The target is an ester cyclase from Pseudomonadota.

Target sequence: MKTSIRLSLAALATCAMPSIAAAAEVSDTDALAMTRPQAILVAGDIPKARLREILKPIDAFYGFWVNGSLRLLDAAISSNFIDHTLPPGRPQGPTGPATASKGFLAAVPGLKVTVVQRLVVADRVVSQLRFTGQFTGRFGDHVGHGQTVDFIATDIVEVAHGRITDNWHLEDNLTFLQQIGVVPR

Starting minibinder sequence: MLIKFSEDAKVIDRFVDDEGNPNLVVEDDGEEYDLVFDEESGFVIELSEDGKSYYLYDSDGYLVQIFKVD

A model of the two together, with the target as the first chain:
């Protein structure tokens, strides 16, 4: 069967609420919609086409943190990607984010990522993030019992040739580890 | 009516119609969709440099969909 559609904002919007519970799978479309920044500030006069080129990999990257989609990650990061603040045990390079995503989503299957604000200065982009959910999975030897997860992060990336090439990041890991019972309050 | 494509949706053809508008034919779950990109929509479609994906942007320039190329 063949269906013809003229594209409009409504035709591509995620309109219906997805499954309520900690959905095992969030579509790329829903992940992108959920991570649209609440505010964005752009320094200087960046032409619109240039700004779109800079922000394309950024939009994909934060959608990826919602659902772990390798399609979104491939659109987001360079094969030469370098994590300049690499956490212990994470592989350097483009496999690092995929490894980290699996760990976070295993612990917090319904992880919500909110982009509170985004700042754009030339090819450097800063995103202020909030991670929320319930610890219902597993993290190392710790099993979740529905503990609330709510912590912030600041993420800085550099974009070149339509891909993220460099990342400097800081998460409030102490709060996270305390919330899930790995570290005493 | 709102159309939500699955993760396996893929572009199987492209052409320019009689009105000069780019068209993409997307196959998803055995159904074919003919997406028409006219000027009034404000959507932008971009083929990746490796030719393996189409990126779809809304009128605000935000990335809203990635399609694979068959």
């Amino acid at each position: 069967m063949k269906t013809s559609i003229r594209l409009s904002l409504a035709a591509l919007a995620t309109c219906a609420m997805p499954s309520i519970a900690a959905a095992a799978e969030v579509s790329d479309t829903d992940a992108l919609a959920m991570t649209r920044p609440q505010a964005i500030l752009v320094a200087g006069d960046i032409p619109k086409a240039r700004l779109r080129e800079i922000l394309k990999p950024i939009d994909a990257f934060y959608g990826f943190w919602v659902n772990g989609s390798l399609r979104l990650l491939d659109a987001a990061i360079s094969s030469n990607f370098i994590d300049h603040t690499l956490p212990p045990g994470r592989p350097q390079g483009p496999t690092g984010p995929a490894t980290a995503s699996k760990g976070f989503l295993a612990a917090v299957p319904g992880l919500k990522v909110t982009v509170v604000q985004r700042l754009v200065v030339a090819d450097r982009v800063v995103s202020q993030l909030r991670f929320t959910g319930q610890f219902t999975g597993r993290f190392g030897d710790h099993v979740g019992h529905g503990q609330t997860v709510d912590f912030i992060a600041t993420d800085i990336v550099e974009v070149a040739h339509g891909r993220i090439t460099d990342n400097w990041h800081l998460e409030d890991n102490l709060t996270f580890l305390q919330q899930i019972g790995v570290v005493p309050r | 009516m709102l159309i939500k494509f699955s993760e396996d949706a893929k572009v199987i053809d492209r052409f320019v119609d009689d009105e000069g508008n780019p068209n993409l034919v997307v196959e998803d779950d055995g159904e074919e969709y003919d997406l028409v990109f006219d000027e009034e929509s404000g959507f932008v479609i971009e083929l990746s440099e490796d030719g393996k994906s189409y990126y779809l942007y809304d009128s605000d320039g935000y990335l809203v969909q990635i399609f694979k190329v068959d």

All structures and binding effects described here are computed predictions, not measurements.

How do the binder changes E31F and S41W affect the bound state?

Result: It is predicted to be destabilised. Both bring in large aromatic side chains, one on the binder's third strand and one in a loop. Neither this variant nor the start can be placed reliably on the target, so contacts cannot explain the drop.

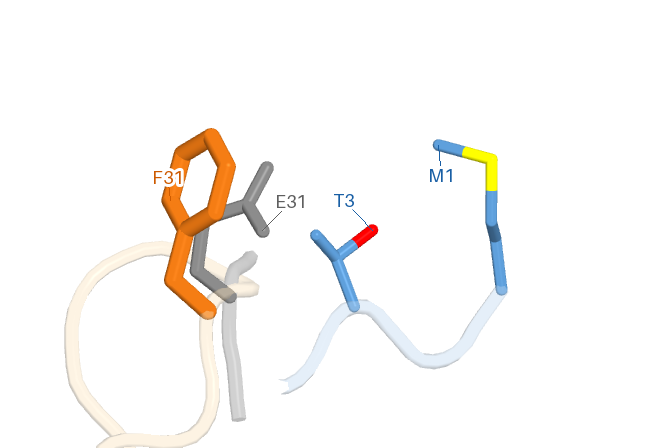
E31F with target M1 and T3, showing the old side chain in grey, the new in orange and target residues in blue. In every panel, a dashed line is a polar contact in that particular model; the text goes by what most predictions agree on, which may be fewer bonds.

Could E31D with F43L give the binder a tighter hold?

Result: No, the predicted hold stays similar. These are conservative swaps: a shorter acid on the strand, and one hydrophobic side chain for another in a loop. The binding position remains uncertain, and neither change is kept.

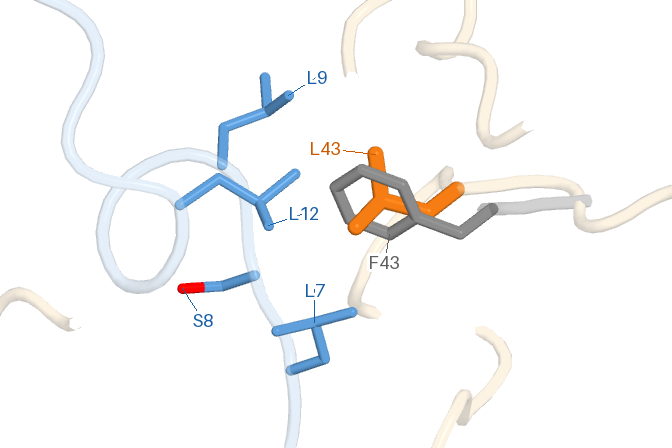
F43L with target L7, S8, L9 and L12.

Do K4G and Y33R compromise binding relative to the start?

Result: Yes, predicted binding suffers. A loop lysine becomes flexible glycine, and an aromatic ring on the third strand gives way to a positive charge. Without a dependable model of the complex, the cause stays open.

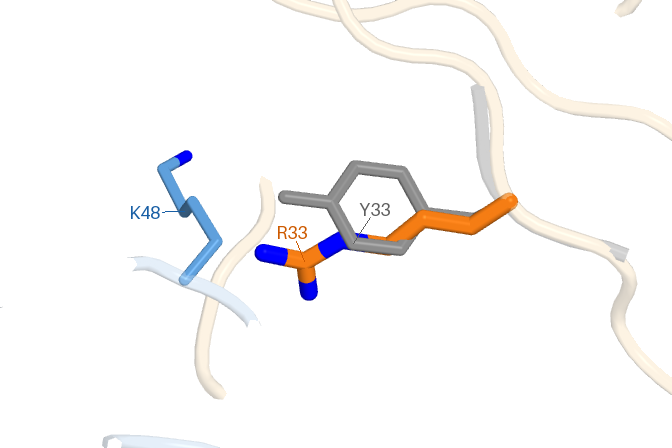
Y33R with target K48, the old binder overlaid on the new pose.

Does the L63H variant hold onto the target as well as the start?

Result: No, it is expected to hold on less well. This lone change makes a hydrophobic loop position more polar. That hints that leucine's greasy side chain is useful, though neither structure is certain enough to name its partners.

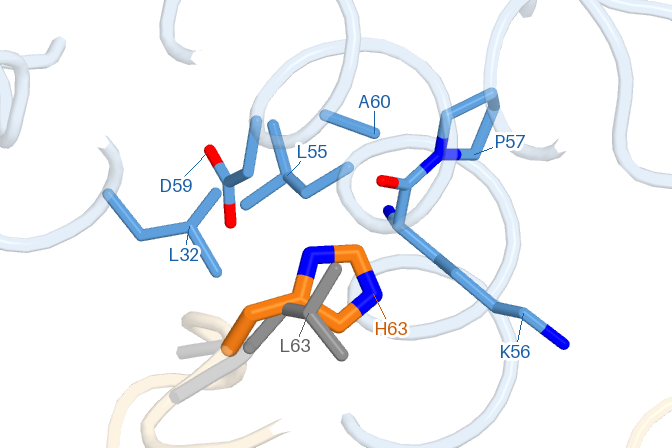
L63H with target L32, K56, D59 and A60.

Do L2I, E32V and Y62N make a better, worse or equivalent binder?

Result: A worse binder, by prediction. The trial reshapes a loop leucine, removes an acid from the third strand and takes an aromatic ring from another loop. There are no trustworthy contacts to tell their effects apart.

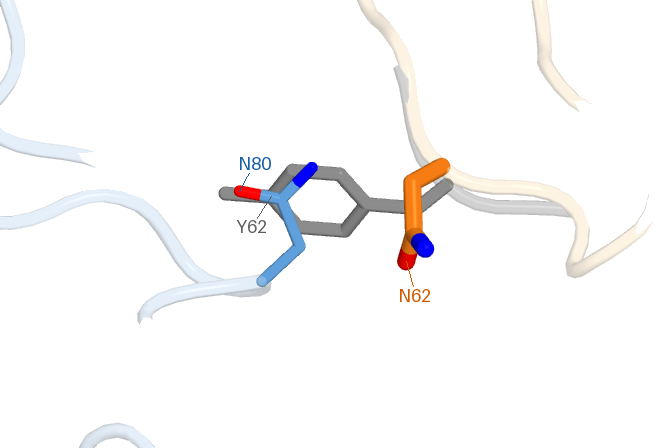
Y62N with target N80, the old binder overlaid on the new pose.

Should L2E, D58R and Y62N go into affinity maturation?

Result: No, they seem to undermine predicted binding. All sit in loops, where they add an acid, reverse a charge and again remove the tyrosine ring. The binder's placement is still unresolved, and the start remains the best design so far.

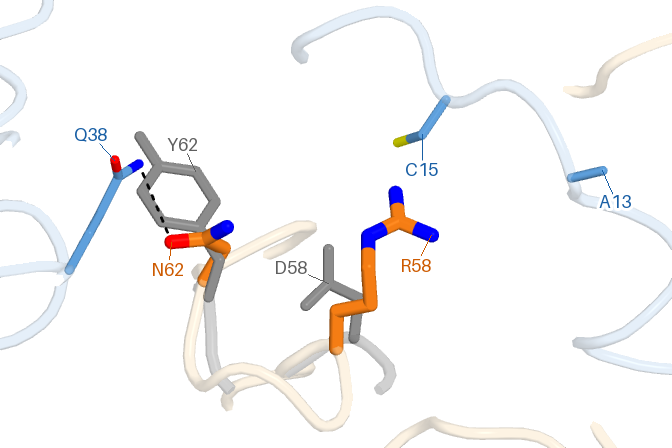
Y62N and D58R with target A13, C15 and Q38, the old binder overlaid on the new pose.

What does G61A do to the bound state?

Result: The modelled bound state is stabilised. The binder now takes up a well-defined position, with its loop residue A61 resting against target L51 and R52. Alanine adds a methyl group and restricts a backbone that glycine leaves flexible, so both packing and stiffening may help. G61A is carried forward.

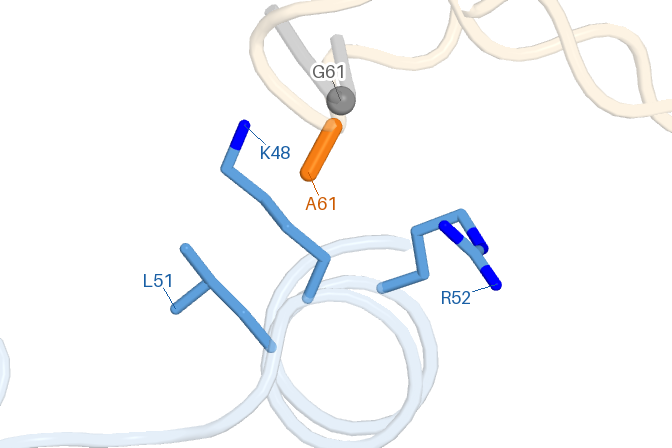
G61A with target K48, L51 and R52.

Could adding E7K, E31F and L63D tighten the hold?

Result: No, the predicted hold is far looser. Beforehand, binder E7 makes a backbone hydrogen bond to target R71, binder E31 touches target M1, and binder L63 nestles against target L32, D59 and A60. Afterwards, the binder has no clear placement. Repulsion is plausible, since lysine would sit near the target's arginine and aspartate near its aspartate, but no change is tested alone.

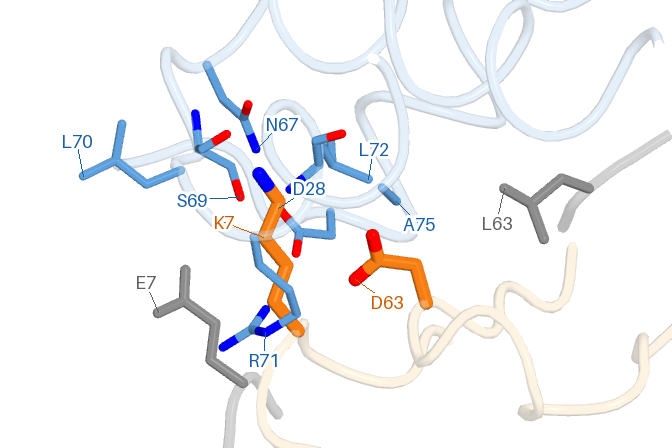
L63D and E7K overlaid on the earlier pose, with target residues including D28, R71 and L72.

Do D38Y and Y57L compromise binding relative to the best design so far?

Result: Yes, severely, according to the prediction. The binder's loop residue D38 forms a salt bridge with target R6, while its Y57, on the fifth strand, lies against target R52 and K56. Tyrosine cannot replace that charge, and leucine offers those long side chains no flat ring. Either loss could explain why the variant no longer docks convincingly.

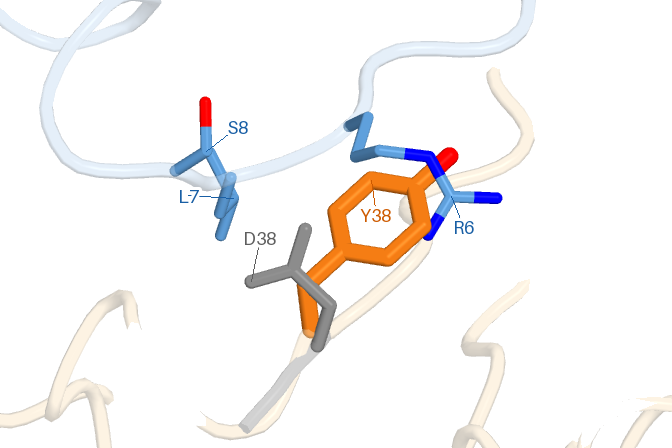
D38Y overlaid on the earlier pose, with target R6, L7 and S8.

With D38E and D60G, does the binder hold on as well as before?

Result: No, its computed hold is weaker. The original loop aspartates pair with target arginines, D38 with R6 and D60 with R36. Glutamate keeps the charge but lengthens the reach, while glycine removes the side chain altogether. Disturbed salt bridges are a reasonable guess, though the variant's own contacts are uncertain.

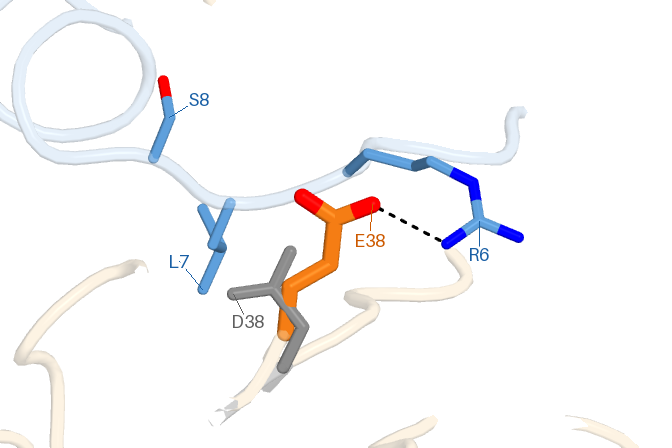
D38E with target R6, L7 and S8.

Is a binder carrying V36D, E40L and D58E better, worse or equivalent?

Result: It is predicted to be far worse. Binder V36, on the third strand, pairs its backbone with target I5 and L7 and leans on R6. Binder E40 only grazes target L9, and binder D58 forms a salt bridge with target R36. Aspartate suits strands less well than valine and might upset the pairing, but the variant has no reliable pose in which to check.

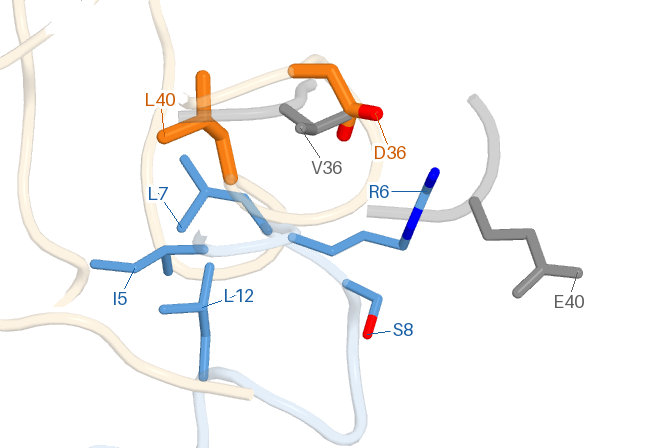
V36D and E40L overlaid on the earlier pose, with target I5, R6, L7 and L12.

Does Q65H belong in affinity maturation?

Result: It is optional, as predicted binding seems unaffected. On the binder's sixth strand, histidine hydrogen-bonds to target T29 just as glutamine does, which may be why the swap is tolerated. Binder L35 also picks up contact with target L7, without evident benefit. The best design so far still carries only G61A.

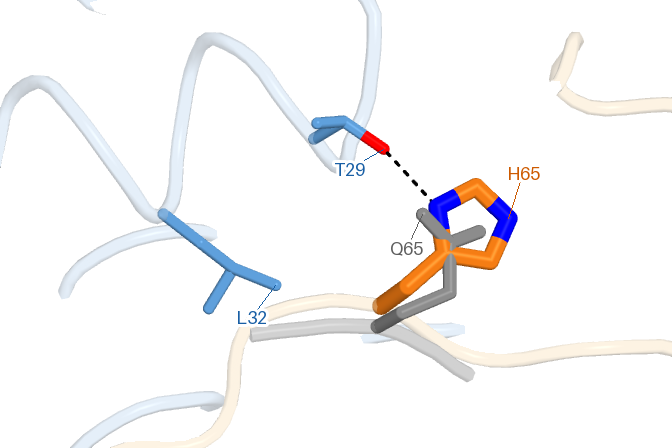
Q65H with target T29 and L32.

How would you characterise the impact of Y62N alone on the bound state?

Result: The modelled complex is strongly destabilised. Binder Y62 reaches from its loop to pack against target L32, R36, P37 and D59, and hydrogen-bonds to the backbone of L32 and R36. With asparagine, the defined binding position is lost. This trial isolates the change, and suggests that a short amide cannot match tyrosine's reach and broad surface.

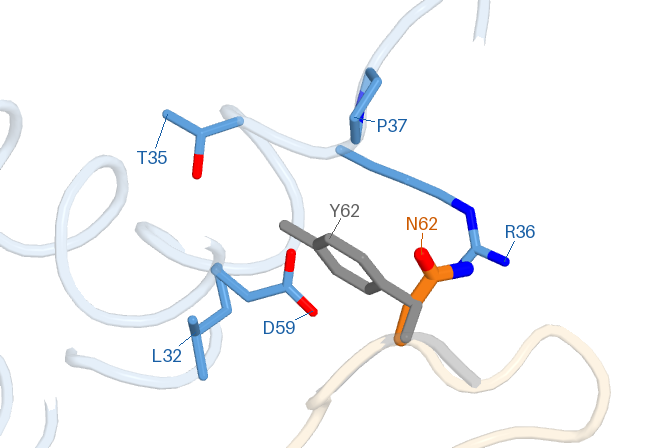
Y62N overlaid on the earlier pose, with target L32, R36, P37 and D59.

Could E7D and D70A give the binder a firmer grip?

Result: Yes, a far firmer one is predicted. Where binder E7 makes a backbone hydrogen bond to target R71, the shorter D7 forms a salt bridge with it. D7 also fits against target S27 and D28 and hydrogen-bonds to the D28 backbone, apparently outweighing the nearby like charge.

Binder position 70 has no consistent target contact before or after, so E7D is the likelier contributor, although the two are not separated. The binder's third strand also adjusts: D34 leaves target K2, and L35 and V36 lose their contacts with target I5. Both changes are carried forward.

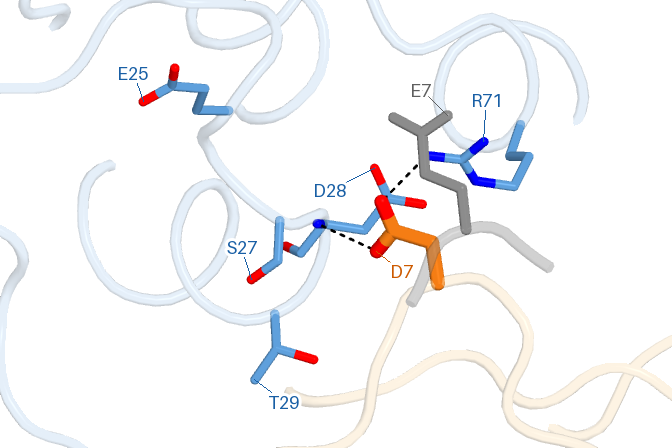
E7D with target S27, D28 and R71.

Do S53V, S59P and Q65Y compromise binding relative to this design?

Result: No, they are a predicted improvement. Binder Y65 trades glutamine's hydrogen bond to target T29 for packing against target L12 and T29 and a hydrogen bond to the A13 backbone. Binder P59 retains its loop's backbone hydrogen bond to target K48, while position 53, on the fifth strand, still makes no lasting contact.

Elsewhere, binder I3 gains backbone pairing with target A11 and A13, and binder L2 moves from target T14 to A11. The tyrosine may help secure this stretch of target, but the credit belongs to the set, and all three are kept.

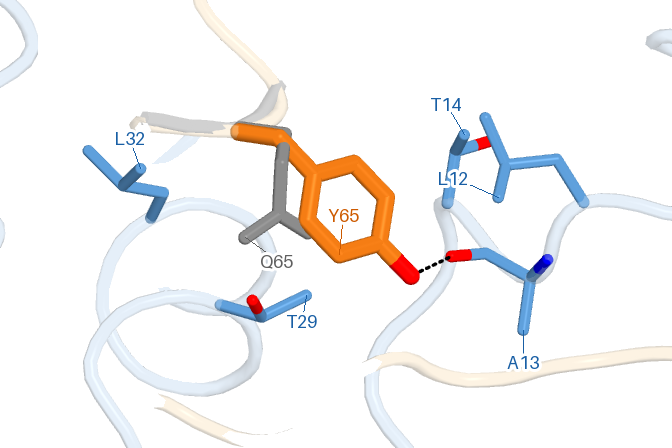
Q65Y with target L12, A13 and T29.

Does the variant with K4H, E32Q and F43V hold on as well as before?

Result: No, it is expected to hold on far less well. Binder K4's salt bridge with target D30 becomes a hydrogen bond. Binder position 32 loses its salt bridge with target K2, and its backbone pairing slips from target I5 to M1 and T3. Binder V43 touches target L12 where F43 touches L9, and binder I3 loses its pairing with target A11 and A13. Weaker charge pairing and a displaced target segment probably both contribute.

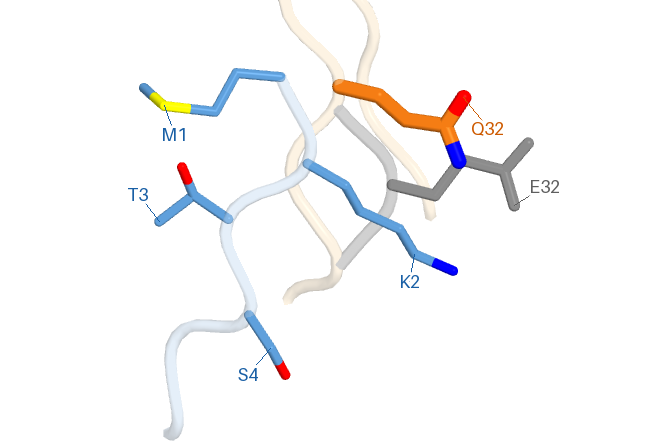
E32Q with target M1, K2, T3 and S4.

How does D7T rate: better binder, worse binder or equivalent?

Result: A far worse binder in the prediction. Threonine only brushes target S27, D28 and R71, giving up aspartate's salt bridge and hydrogen bond. Binder I3 also loses its backbone pairing, and binder K4 its contact with target A13. Together with the earlier glutamate, this suggests that position 7 benefits from both a negative charge and a short reach.

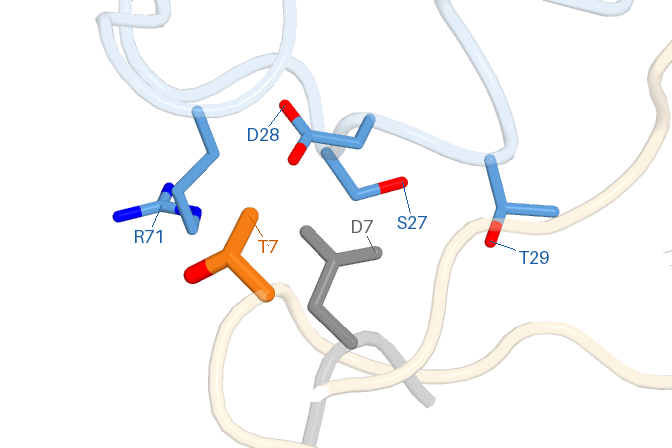
D7T with target S27, D28 and R71.

Should Y62S and Y65H go into affinity maturation?

Result: No, they appear to weaken computed binding. Binder S62 hydrogen-bonds to target R36 and binder H65 to target T29, but the packing of both tyrosines is gone. Binder I3 and K4 also lose contacts with target A13, as does binder F5 with target L12. Hydrogen bonds alone seem a poor substitute for the tyrosine rings, though the cost cannot be divided between them.

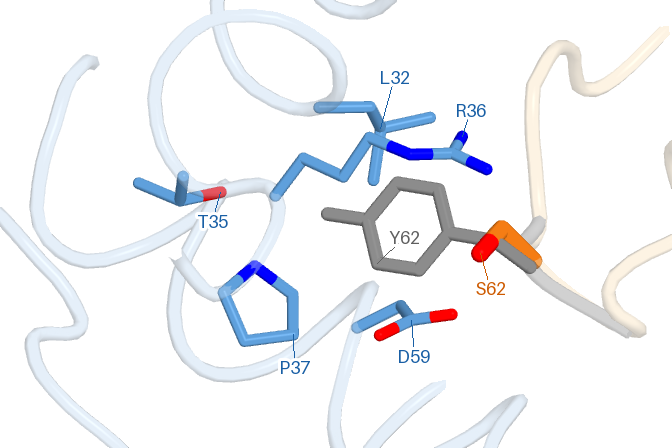
Y62S with target L32, R36, P37 and D59.

The best design overall carries E7D, S53V, S59P, G61A, Q65Y and D70A. It has a confidently modelled interface and is predicted to bind far better than the start.

Final sequence: MLIKFSDDAKVIDRFVDDEGNPNLVVEDDGEEYDLVFDEESGFVIELSEDGKVYYLYDPDAYLVYIFKVA

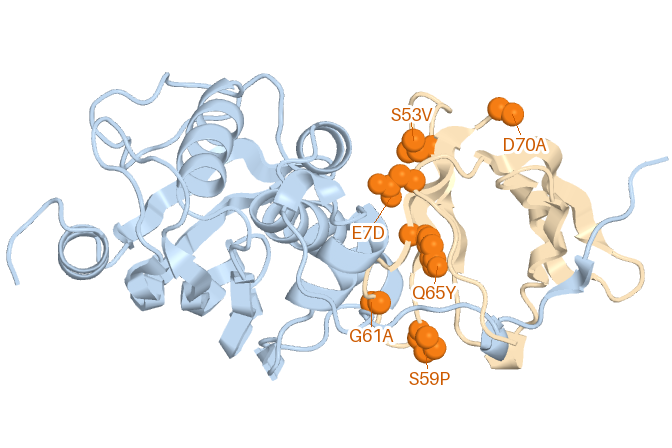
The whole final complex, with the target in pale blue, the binder in pale orange and side chains that differ from the start as orange spheres.

So what does this target want? The predictions favour a binder loop with alanine at 61 against target R52, tyrosine at 62 against target L32, R36 and P37, and leucine at 63 against target L32, K56 and D59. Each preference is supported by a single-change trial. Binder tyrosines at 57 and 65 extend the packing, towards target R52 and K56 and target L12 and T29 respectively, though their evidence comes from combined changes.

The predictions also favour well-placed charges, most clearly a short acid at binder position 7 facing target R71. Binder K4, E32 and D58 pair with target D30, K2 and R36, respectively. Backbone pairing holds the target's N-terminal stretch, joining binder I3 to target A11 and A13, and the binder's third strand to target I5 and L7.

On this computed evidence, avoid shrinking the binder's interface tyrosines, making its position 63 polar, returning 61 to glycine or removing the charge at 7. Be cautious, too, with changes that could disturb the other salt bridges or shift the backbone pairing.